Designing a minibinder against a Bacillota thioredoxin

The target is thioredoxin from Bacillota, a small protein that reduces disulfide bonds. The binding site consists mostly of loops around its active-site tryptophan and cysteines, with a charged stretch alongside.

Target sequence: MLKHIENTNEFLEATKGKKALVDFFAVWCGPCNALGPILEKIASEHEGIDIIKVDVDKAPEIAAKYGIQSIPTLILFEDGKAIDMRVGYLPEDSLLRFAKLK

Starting minibinder, 79 residues: MSPFERAAELALEIRRIPRGDRERRARVLEEFGRYLVEALEQSPRLSRYLAGVSAASGETNIEAARERMAEAFLEYLRQ

This is the structural model for those sequences.
């Protein structure tokens, strides 16, 4: 499942599950746009993870909550807790390893 | 006032804020980002232009990138 989240309450509900991968991005961010198709592919091929996209221009309060200063930034959530963070673009293989899907 | 016009106003305002006034610049840059998102949804050409500027710059820091986007947006408008 891939979702775009724009407010804090929605974000908290979306990240409560077993595993969620959060992508902080902006529409104008070239490297962020390169990551998008990879995340769509992972969402379609893997059922055990929710993909959450947060636009830092639409939801600056969520970005601030996690101290996001650079994009793209990925956060891995497990059981409602942020357990790992990665700044920068990752190709698919590295992204799957970051998300503990391989 | 359209999101495009509002974003342009904010980009011009950013130019007038002293660089030492970081809190004011950050607030205006954040507001610029909100309207920029809406403007980009209405203009695929502008969206592609700014994505190219972003990729060429290598800048990942959000505040610095927003500053770069504000200047690039004004340059786009002059064309």
């Amino acid at each position: 499942m891939l979702k775009h989240i724009e407010n804090t309450n929605e974000f908290l509900e979306a990240t409560k599950g077993k595993k969620a991968l959060v992508d902080f991005f902006a529409v104008w961010c070239g490297p962020c746009n390169a990551l998008g198709p990879i995340l769509e592919k992972i969402a379609s091929e893997h059922e055990g993870i929710d993909i959450i996209k947060v636009d830092v221009d639409k939801a600056p309060e969520i970005a601030a909550k996690y101290g996001i200063q650079s994009i793209p930034t990925l956060i891995l959530f497990e059981d409602g807790k942020a357990i790992d963070m990665r700044v920068g673009y990752l190709p698919e293989d590295s992204l799957l390893r970051f998300a503990k899907l391989k | 006032m359209s999101p495009f016009e509002r974003a342009a106003e904010l980009a011009l305002e950013i130019r007038r804020i002293p660089r030492g006034d970081r809190e004011r610049r950050a607030r205006v840059l954040e507001e610029f980002g909100r309207y920029l998102v809406e403007a980009l949804e209405q203009s695929p050409r502008l969206s592609r232009y700014l994505a190219g500027v972003s990729a060429a710059s290598g800048e990942t820091n959000i505040e610095a990138a927003r500053e770069r986007m504000a200047e690039a947006f004004l340059e786009y408008l002059r064309q």

All structures and outcomes here are computed, and none has been measured in the laboratory. Each candidate is made from, and compared with, the parent sequence, meaning the best design so far. Residues belong to the binder unless marked as the target's.

1. Is a candidate with glutamate in place of both Leu36 and Arg66 worth making for tighter binding? No, it is predicted to bind far worse. In the parent sequence, Leu36 in helix 2 rests against target Trp28, while Arg66 in helix 4 forms a salt bridge with target Asp57 and a hydrogen bond to the backbone of target Val56. The candidate cannot be placed reliably, but charge repulsion and a lost hydrophobic contact are both plausible causes.

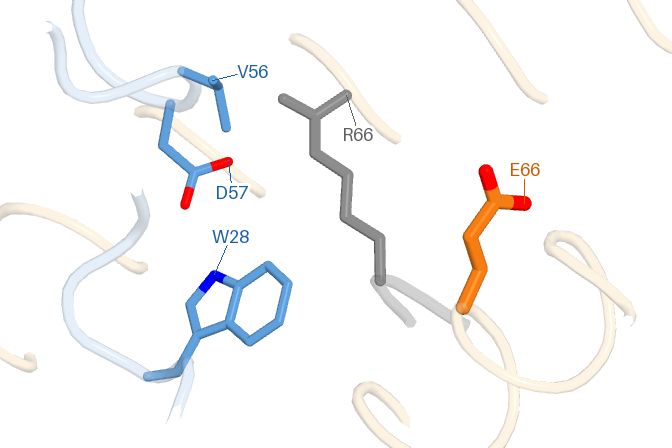
Glutamate (orange) in place of Arg66 (gray), overlaid on the parent's pose, with target Trp28, Val56 and Asp57 (blue). The close-ups each come from a single predicted structure, whose polar contacts are dashed; a bond that most other predictions lack is treated as absent in the text.

2. Does histidine in place of Arg34, with threonine in place of Ser54 and methionine in place of Ile62, make a better binder? No, it is modelled as a poorer one. Loop residue 54 loses contact with target Cys29 and its hydrogen bond to the target's Gly30 backbone. Residue 62 in helix 4 loses target Ser70, and Asn61 no longer bonds to target Gln69. Residue 34 in helix 2 grazes target Asp57 either way. No single change can be blamed.

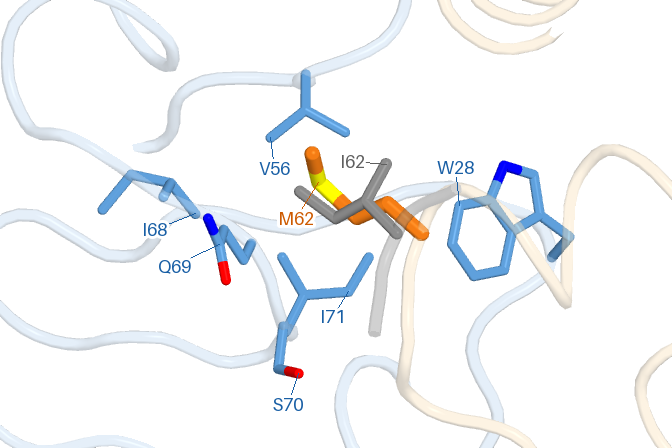
Methionine in place of Ile62, with target Val56, Ile68, Gln69, Ser70 and Ile71.

3. Weaker or stronger: the binder with serine in place of Asn61? Weaker, by prediction. This loop asparagine hydrogen-bonds to the backbone of target Gln69, whereas serine only brushes target Gln69 and Ser70, probably because it is too short to make the bond. Leu40 also loses contact with target Val27.

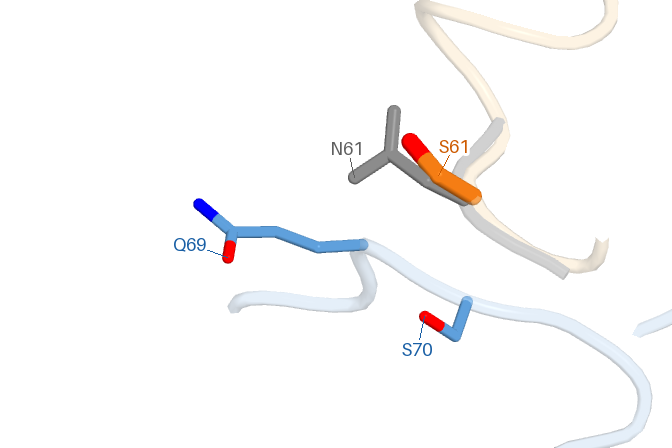
Serine in place of Asn61, with target Gln69 and Ser70.

4. Is arginine in place of Gly33 worth taking to the bench? No, binding is expected to be worse. Glycine in helix 2 scarcely meets target Asp57, while arginine lies against it and bonds to its backbone. Leu50 gains contact with target Trp28, but Glu30 leaves target Pro60. The large side chain may shift the helix at a cost that outweighs the new contacts.

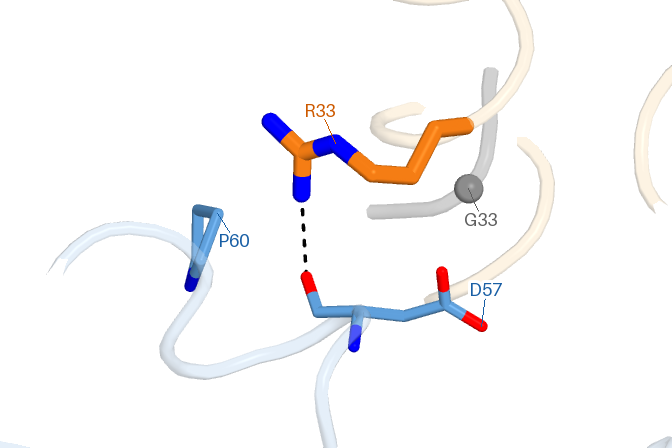
Arginine in place of Gly33, with target Asp57 and Pro60.

5. Is the binder better with histidine in place of Val37, tryptophan in place of Glu41 and serine in place of Ile62? No, it is predicted to be far poorer, and no dependable bound structure emerges. In the parent sequence, helix 2 sets Val37 against target Asp57 and Lys58, and Glu41 forms a salt bridge with that lysine. Ile62 nestles against target Val56 and Ile68 through Ile71. Removing a charge partner and a hydrophobic anchor together is probably too much.

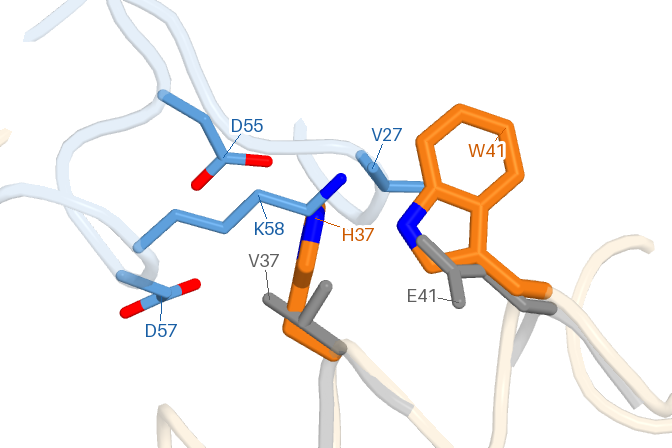
Histidine in place of Val37 and tryptophan in place of Glu41, overlaid on the parent's pose, with target Val27, Asp55, Asp57 and Lys58.

6. Weaker or stronger: the binder with valine in place of Thr60? Much stronger in the model, and this becomes the parent sequence. Loop residue 60 keeps its backbone hydrogen bond with target Ile71 and now also packs against target Trp28, Cys29 and Ile71. Valine has a methyl where threonine has a hydroxyl, which likely suits this nonpolar patch. Nearby, Gly58 gains a backbone bond with target Tyr89 and Glu59 meets target Val87, although Asn61 loses its bond to target Gln69.

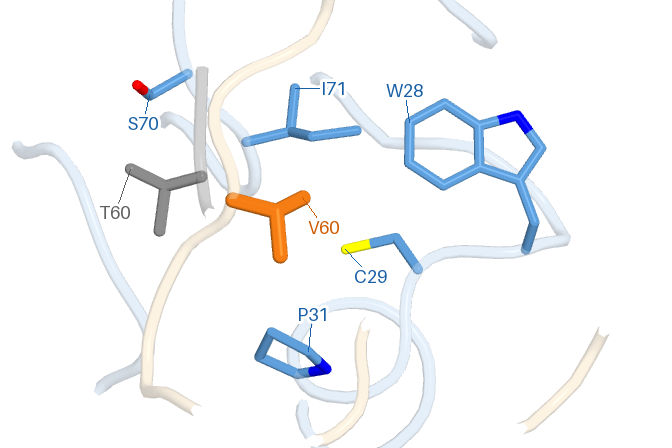
Valine in place of Thr60, with target Trp28, Cys29 and Ile71.

7. Would histidine in place of Arg34, with tyrosine in place of Ala65, be worth synthesizing? No, computed binding is far worse. Residue 34 gives up only a faint contact with target Pro60, and residue 65 in helix 4 lies against target Trp28 before and after. These contacts do not explain so large a drop, though tyrosine may be too bulky here.

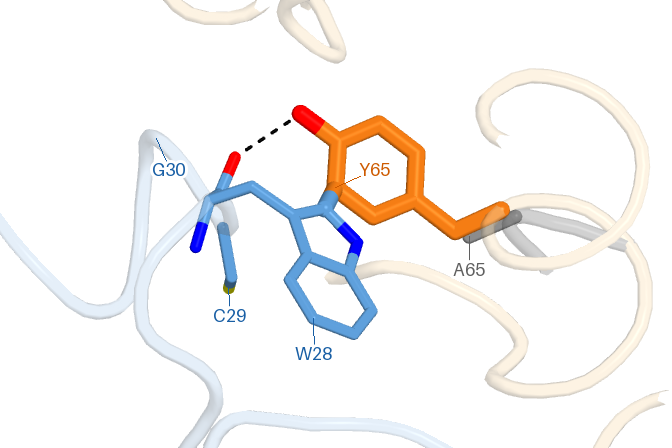
Tyrosine in place of Ala65, with target Trp28, Cys29 and Gly30.

8. Do threonine in place of Gly33, asparagine in place of Glu41 and valine in place of Ile62 give a better binder? No, a far poorer one is predicted. Thr33 gains a hydrogen bond to target Asp57, but neutral Asn41 loses the salt bridge with target Lys58. The shorter Val62 keeps its backbone bond with target Gln69 and picks up target Ser70, yet no longer reaches target Val56 or Ile68. Any of the three changes could contribute.

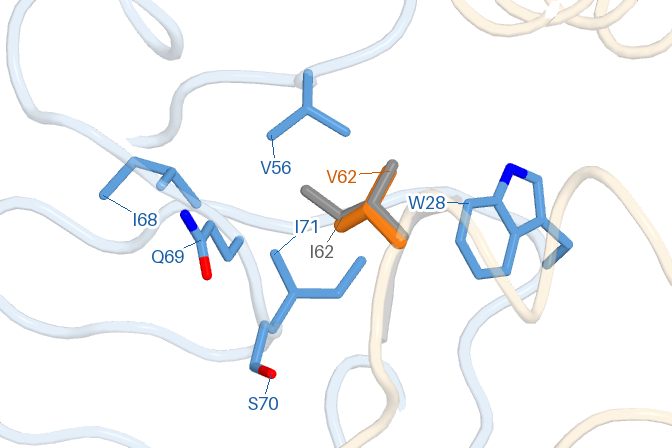
Valine in place of Ile62, with target Val56, Ile68, Gln69, Ser70 and Ile71.

9. Weaker or stronger: the binder with arginine in place of Glu30 and valine in place of Leu40? Weaker, as modelled. In helix 2, Glu30 rests on target Pro60, which arginine only skims. Val40 settles against target Val27, where leucine lightly touches target Val27 and Trp28, but Val60 loses target Cys29. The losses seem to outweigh the gain.

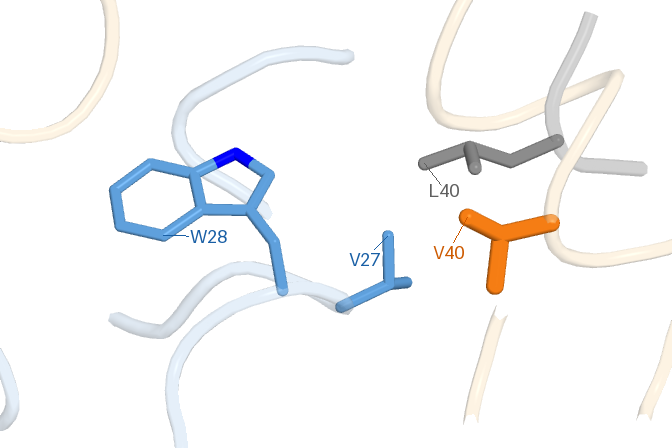
Valine in place of Leu40, with target Val27 and Trp28.

10. Is tyrosine in place of Ala65 worth making on its own? No, it is expected to bind far worse. Tyrosine keeps alanine's contact with target Trp28 and even adds a hydrogen bond to its backbone, so the contacts alone offer no explanation. This change is enough to cause a drop like that of candidate 7, perhaps because only a small side chain lets helix 4 sit close to the tryptophan.

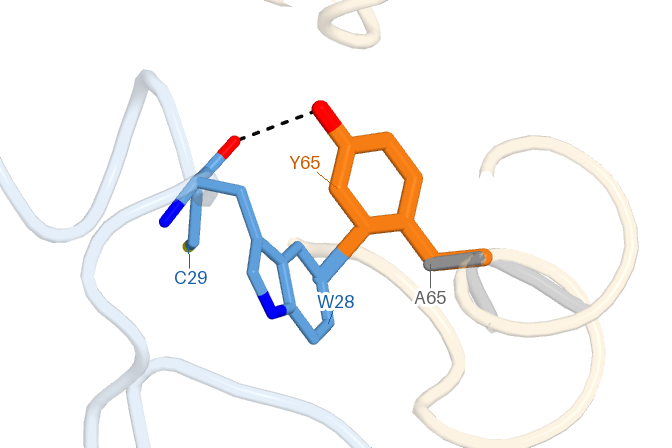
Tyrosine in place of Ala65, with target Trp28 and Cys29.

11. Is the binder better with valine in place of Leu36, isoleucine in place of Leu40 and glycine in place of Ala51? Yes, it is predicted to be better, and all three enter the parent sequence. Ile40 turns a glancing contact with target Val27 into close packing. Residues 36, 40 and 51, the last in helix 3, all give up marginal contacts with target Trp28. Val60 trades packing against target Ile71 for target Pro31, and Ser54 loses a bond to the target's Trp28 backbone. A better hydrophobic fit at position 40 may help, but it is not tested alone.

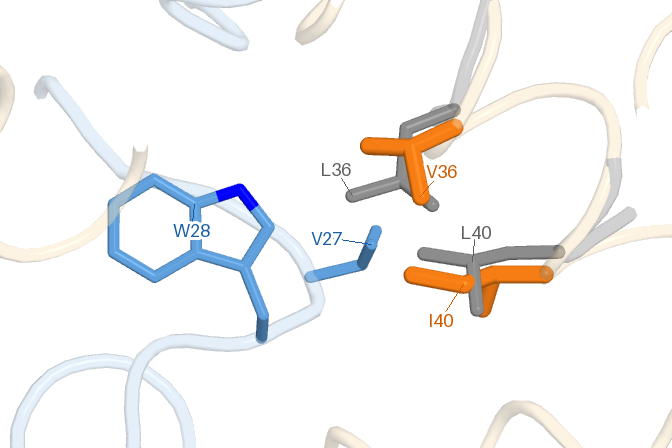
Isoleucine in place of Leu40 and valine in place of Leu36, with target Val27 and Trp28.

12. Weaker or stronger: the binder with tyrosine in place of Asn61? Neither, by prediction, so asparagine stays. Tyrosine leans on target Ser70, while asparagine in this parent sequence only brushes target Gln69 and Ser70. Unlike in candidate 3, there is no hydrogen bond to lose, which may explain the tolerance.

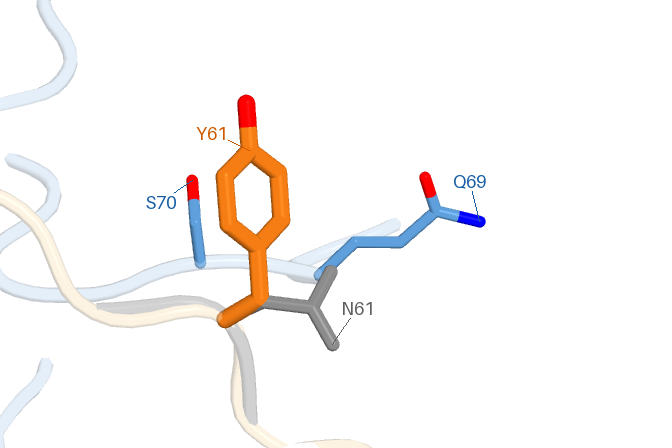
Tyrosine in place of Asn61, with target Gln69 and Ser70.

13. If the goal is tighter binding, is lysine in place of Glu59 worth synthesizing? Probably not, since computed binding is about the same, and glutamate stays. Both side chains lie against target Val87, suggesting that this loop contact depends little on charge. Ile40 loses contact with target Val27 without an evident penalty.

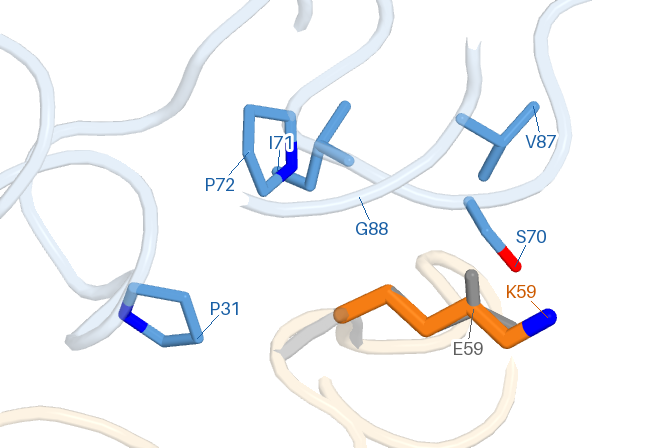
Lysine in place of Glu59, with target Pro72, Val87 and Gly88.

14. Does methionine in place of Leu50, with valine in place of Met69, make a better binder? Yes, the model favors it, and both join the parent sequence. Met50 in helix 3 just reaches target Trp28, whereas leucine has no lasting target contact. Val69 in helix 4 keeps methionine's contact with that tryptophan. Val60 returns to target Ile71 from target Pro31, and Ile62 regains target Ser70. Together, the changes may let the binder seat more snugly.

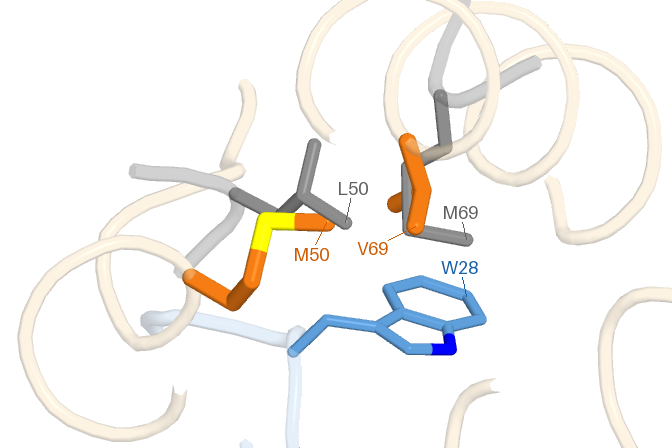
Valine in place of Met69 and methionine in place of Leu50, with target Trp28.

15. Weaker or stronger: the binder with tyrosine in place of Gly33 and methionine in place of Val36? Far weaker by prediction, with no trustworthy placement on the target. In the parent sequence, Gly33 grazes target Asp57 and Val36 makes no consistent contact. Both changes add bulk to helix 2. Crowding at position 33 would fit candidates 4 and 8, though methionine may contribute too.

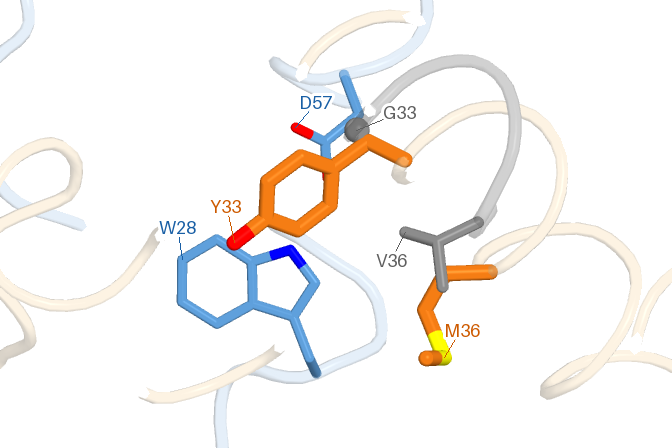
Tyrosine in place of Gly33 and methionine in place of Val36, overlaid on the parent's pose, with target Trp28 and Asp57.

16. Is a candidate with leucine in place of Met50, tyrosine in place of Val53 and valine in place of Ser54 worth making? No, it is expected to bind far worse. Loop residue 53 loses light contacts with target Trp28, Cys29 and Gly30. Residue 54 moves from skimming target Gly30 and Pro31 to resting on target Trp28, which residue 50 still grazes. The larger side chains may distort the loop, but these modest shifts leave the cause uncertain.

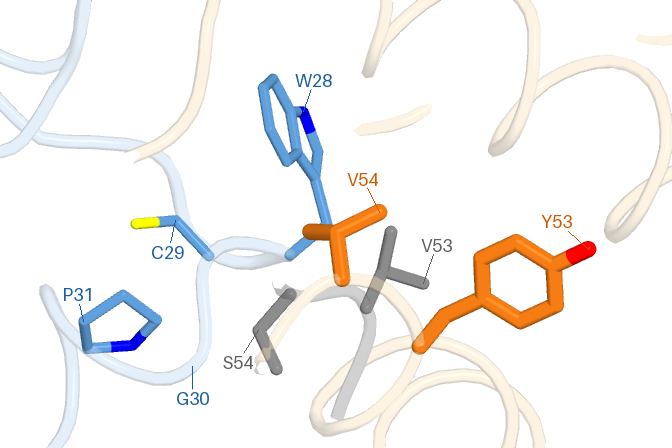
Valine in place of Ser54 and tyrosine in place of Val53, with target Trp28, Cys29, Gly30 and Pro31.

17. Does arginine in place of Gly33 make the current parent sequence a better binder? No, it is modelled as far poorer. Glycine lies just within reach of target Asp57, and with arginine no reliable complex is found. Although arginine could in principle pair with aspartate, lack of room probably matters more than charge.

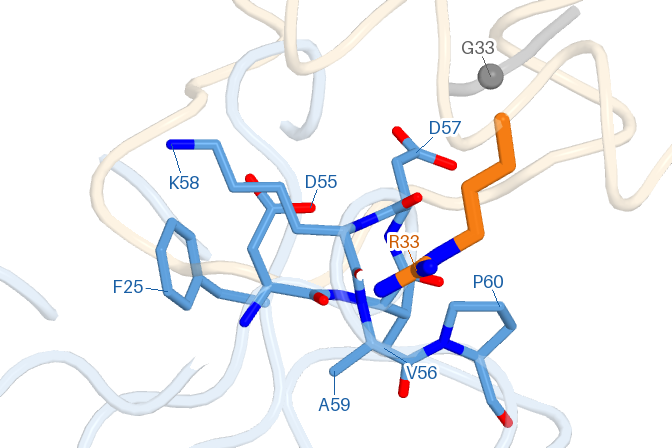
Arginine in place of Gly33, overlaid on the parent's pose, with target Asp57, Lys58 and Pro60.

The best design overall is candidate 14, which differs from the start by Val36, Ile40, Met50, Gly51, Val60 and Val69. It is predicted to bind far better than the starting minibinder, and its interface is modelled with confidence.

Final sequence: MSPFERAAELALEIRRIPRGDRERRARVLEEFGRYVVEAIEQSPRLSRYMGGVSAASGEVNIEAARERVAEAFLEYLRQ

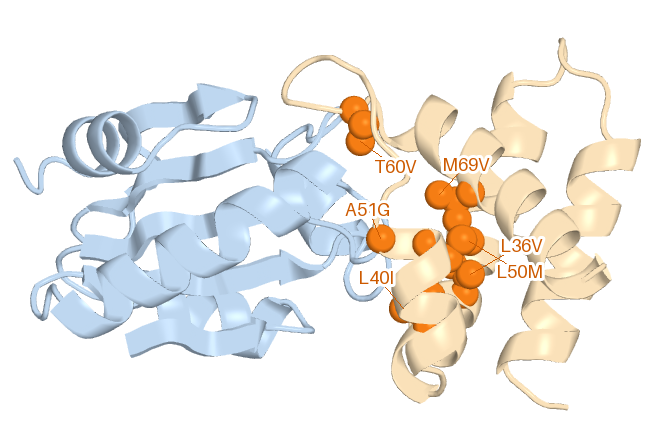
The whole final complex, with the target pale blue, the binder pale orange and side chains that differ from the start as orange spheres.

Against this target, the predictions favor backbone hydrogen bonds from binder positions 58, 60 and 62 to target Tyr89, Ile71 and Gln69, supported by branched hydrophobic side chains. Valine at 60 is the clearest single gain, and isoleucine at 62 reaches target Val56 and Ile68. Asparagine suits 61, where it again bonds to target Gln69 in the final design, while 59 accepts either charge. Around target Val27 and Trp28, the favored design uses compact nonpolar residues: Val37, Ile40, Ala65 and Val69. At the charged stretch, it pairs Glu41 with target Lys58 and Arg66 with target Asp57, although neither binder residue is changed alone.

The predictions disfavor bulk at Gly33 and Ala65, even when it adds a hydrogen bond. They also argue against combinations that remove either salt bridge, shorten Ile62 or enlarge loop residues 53 and 54.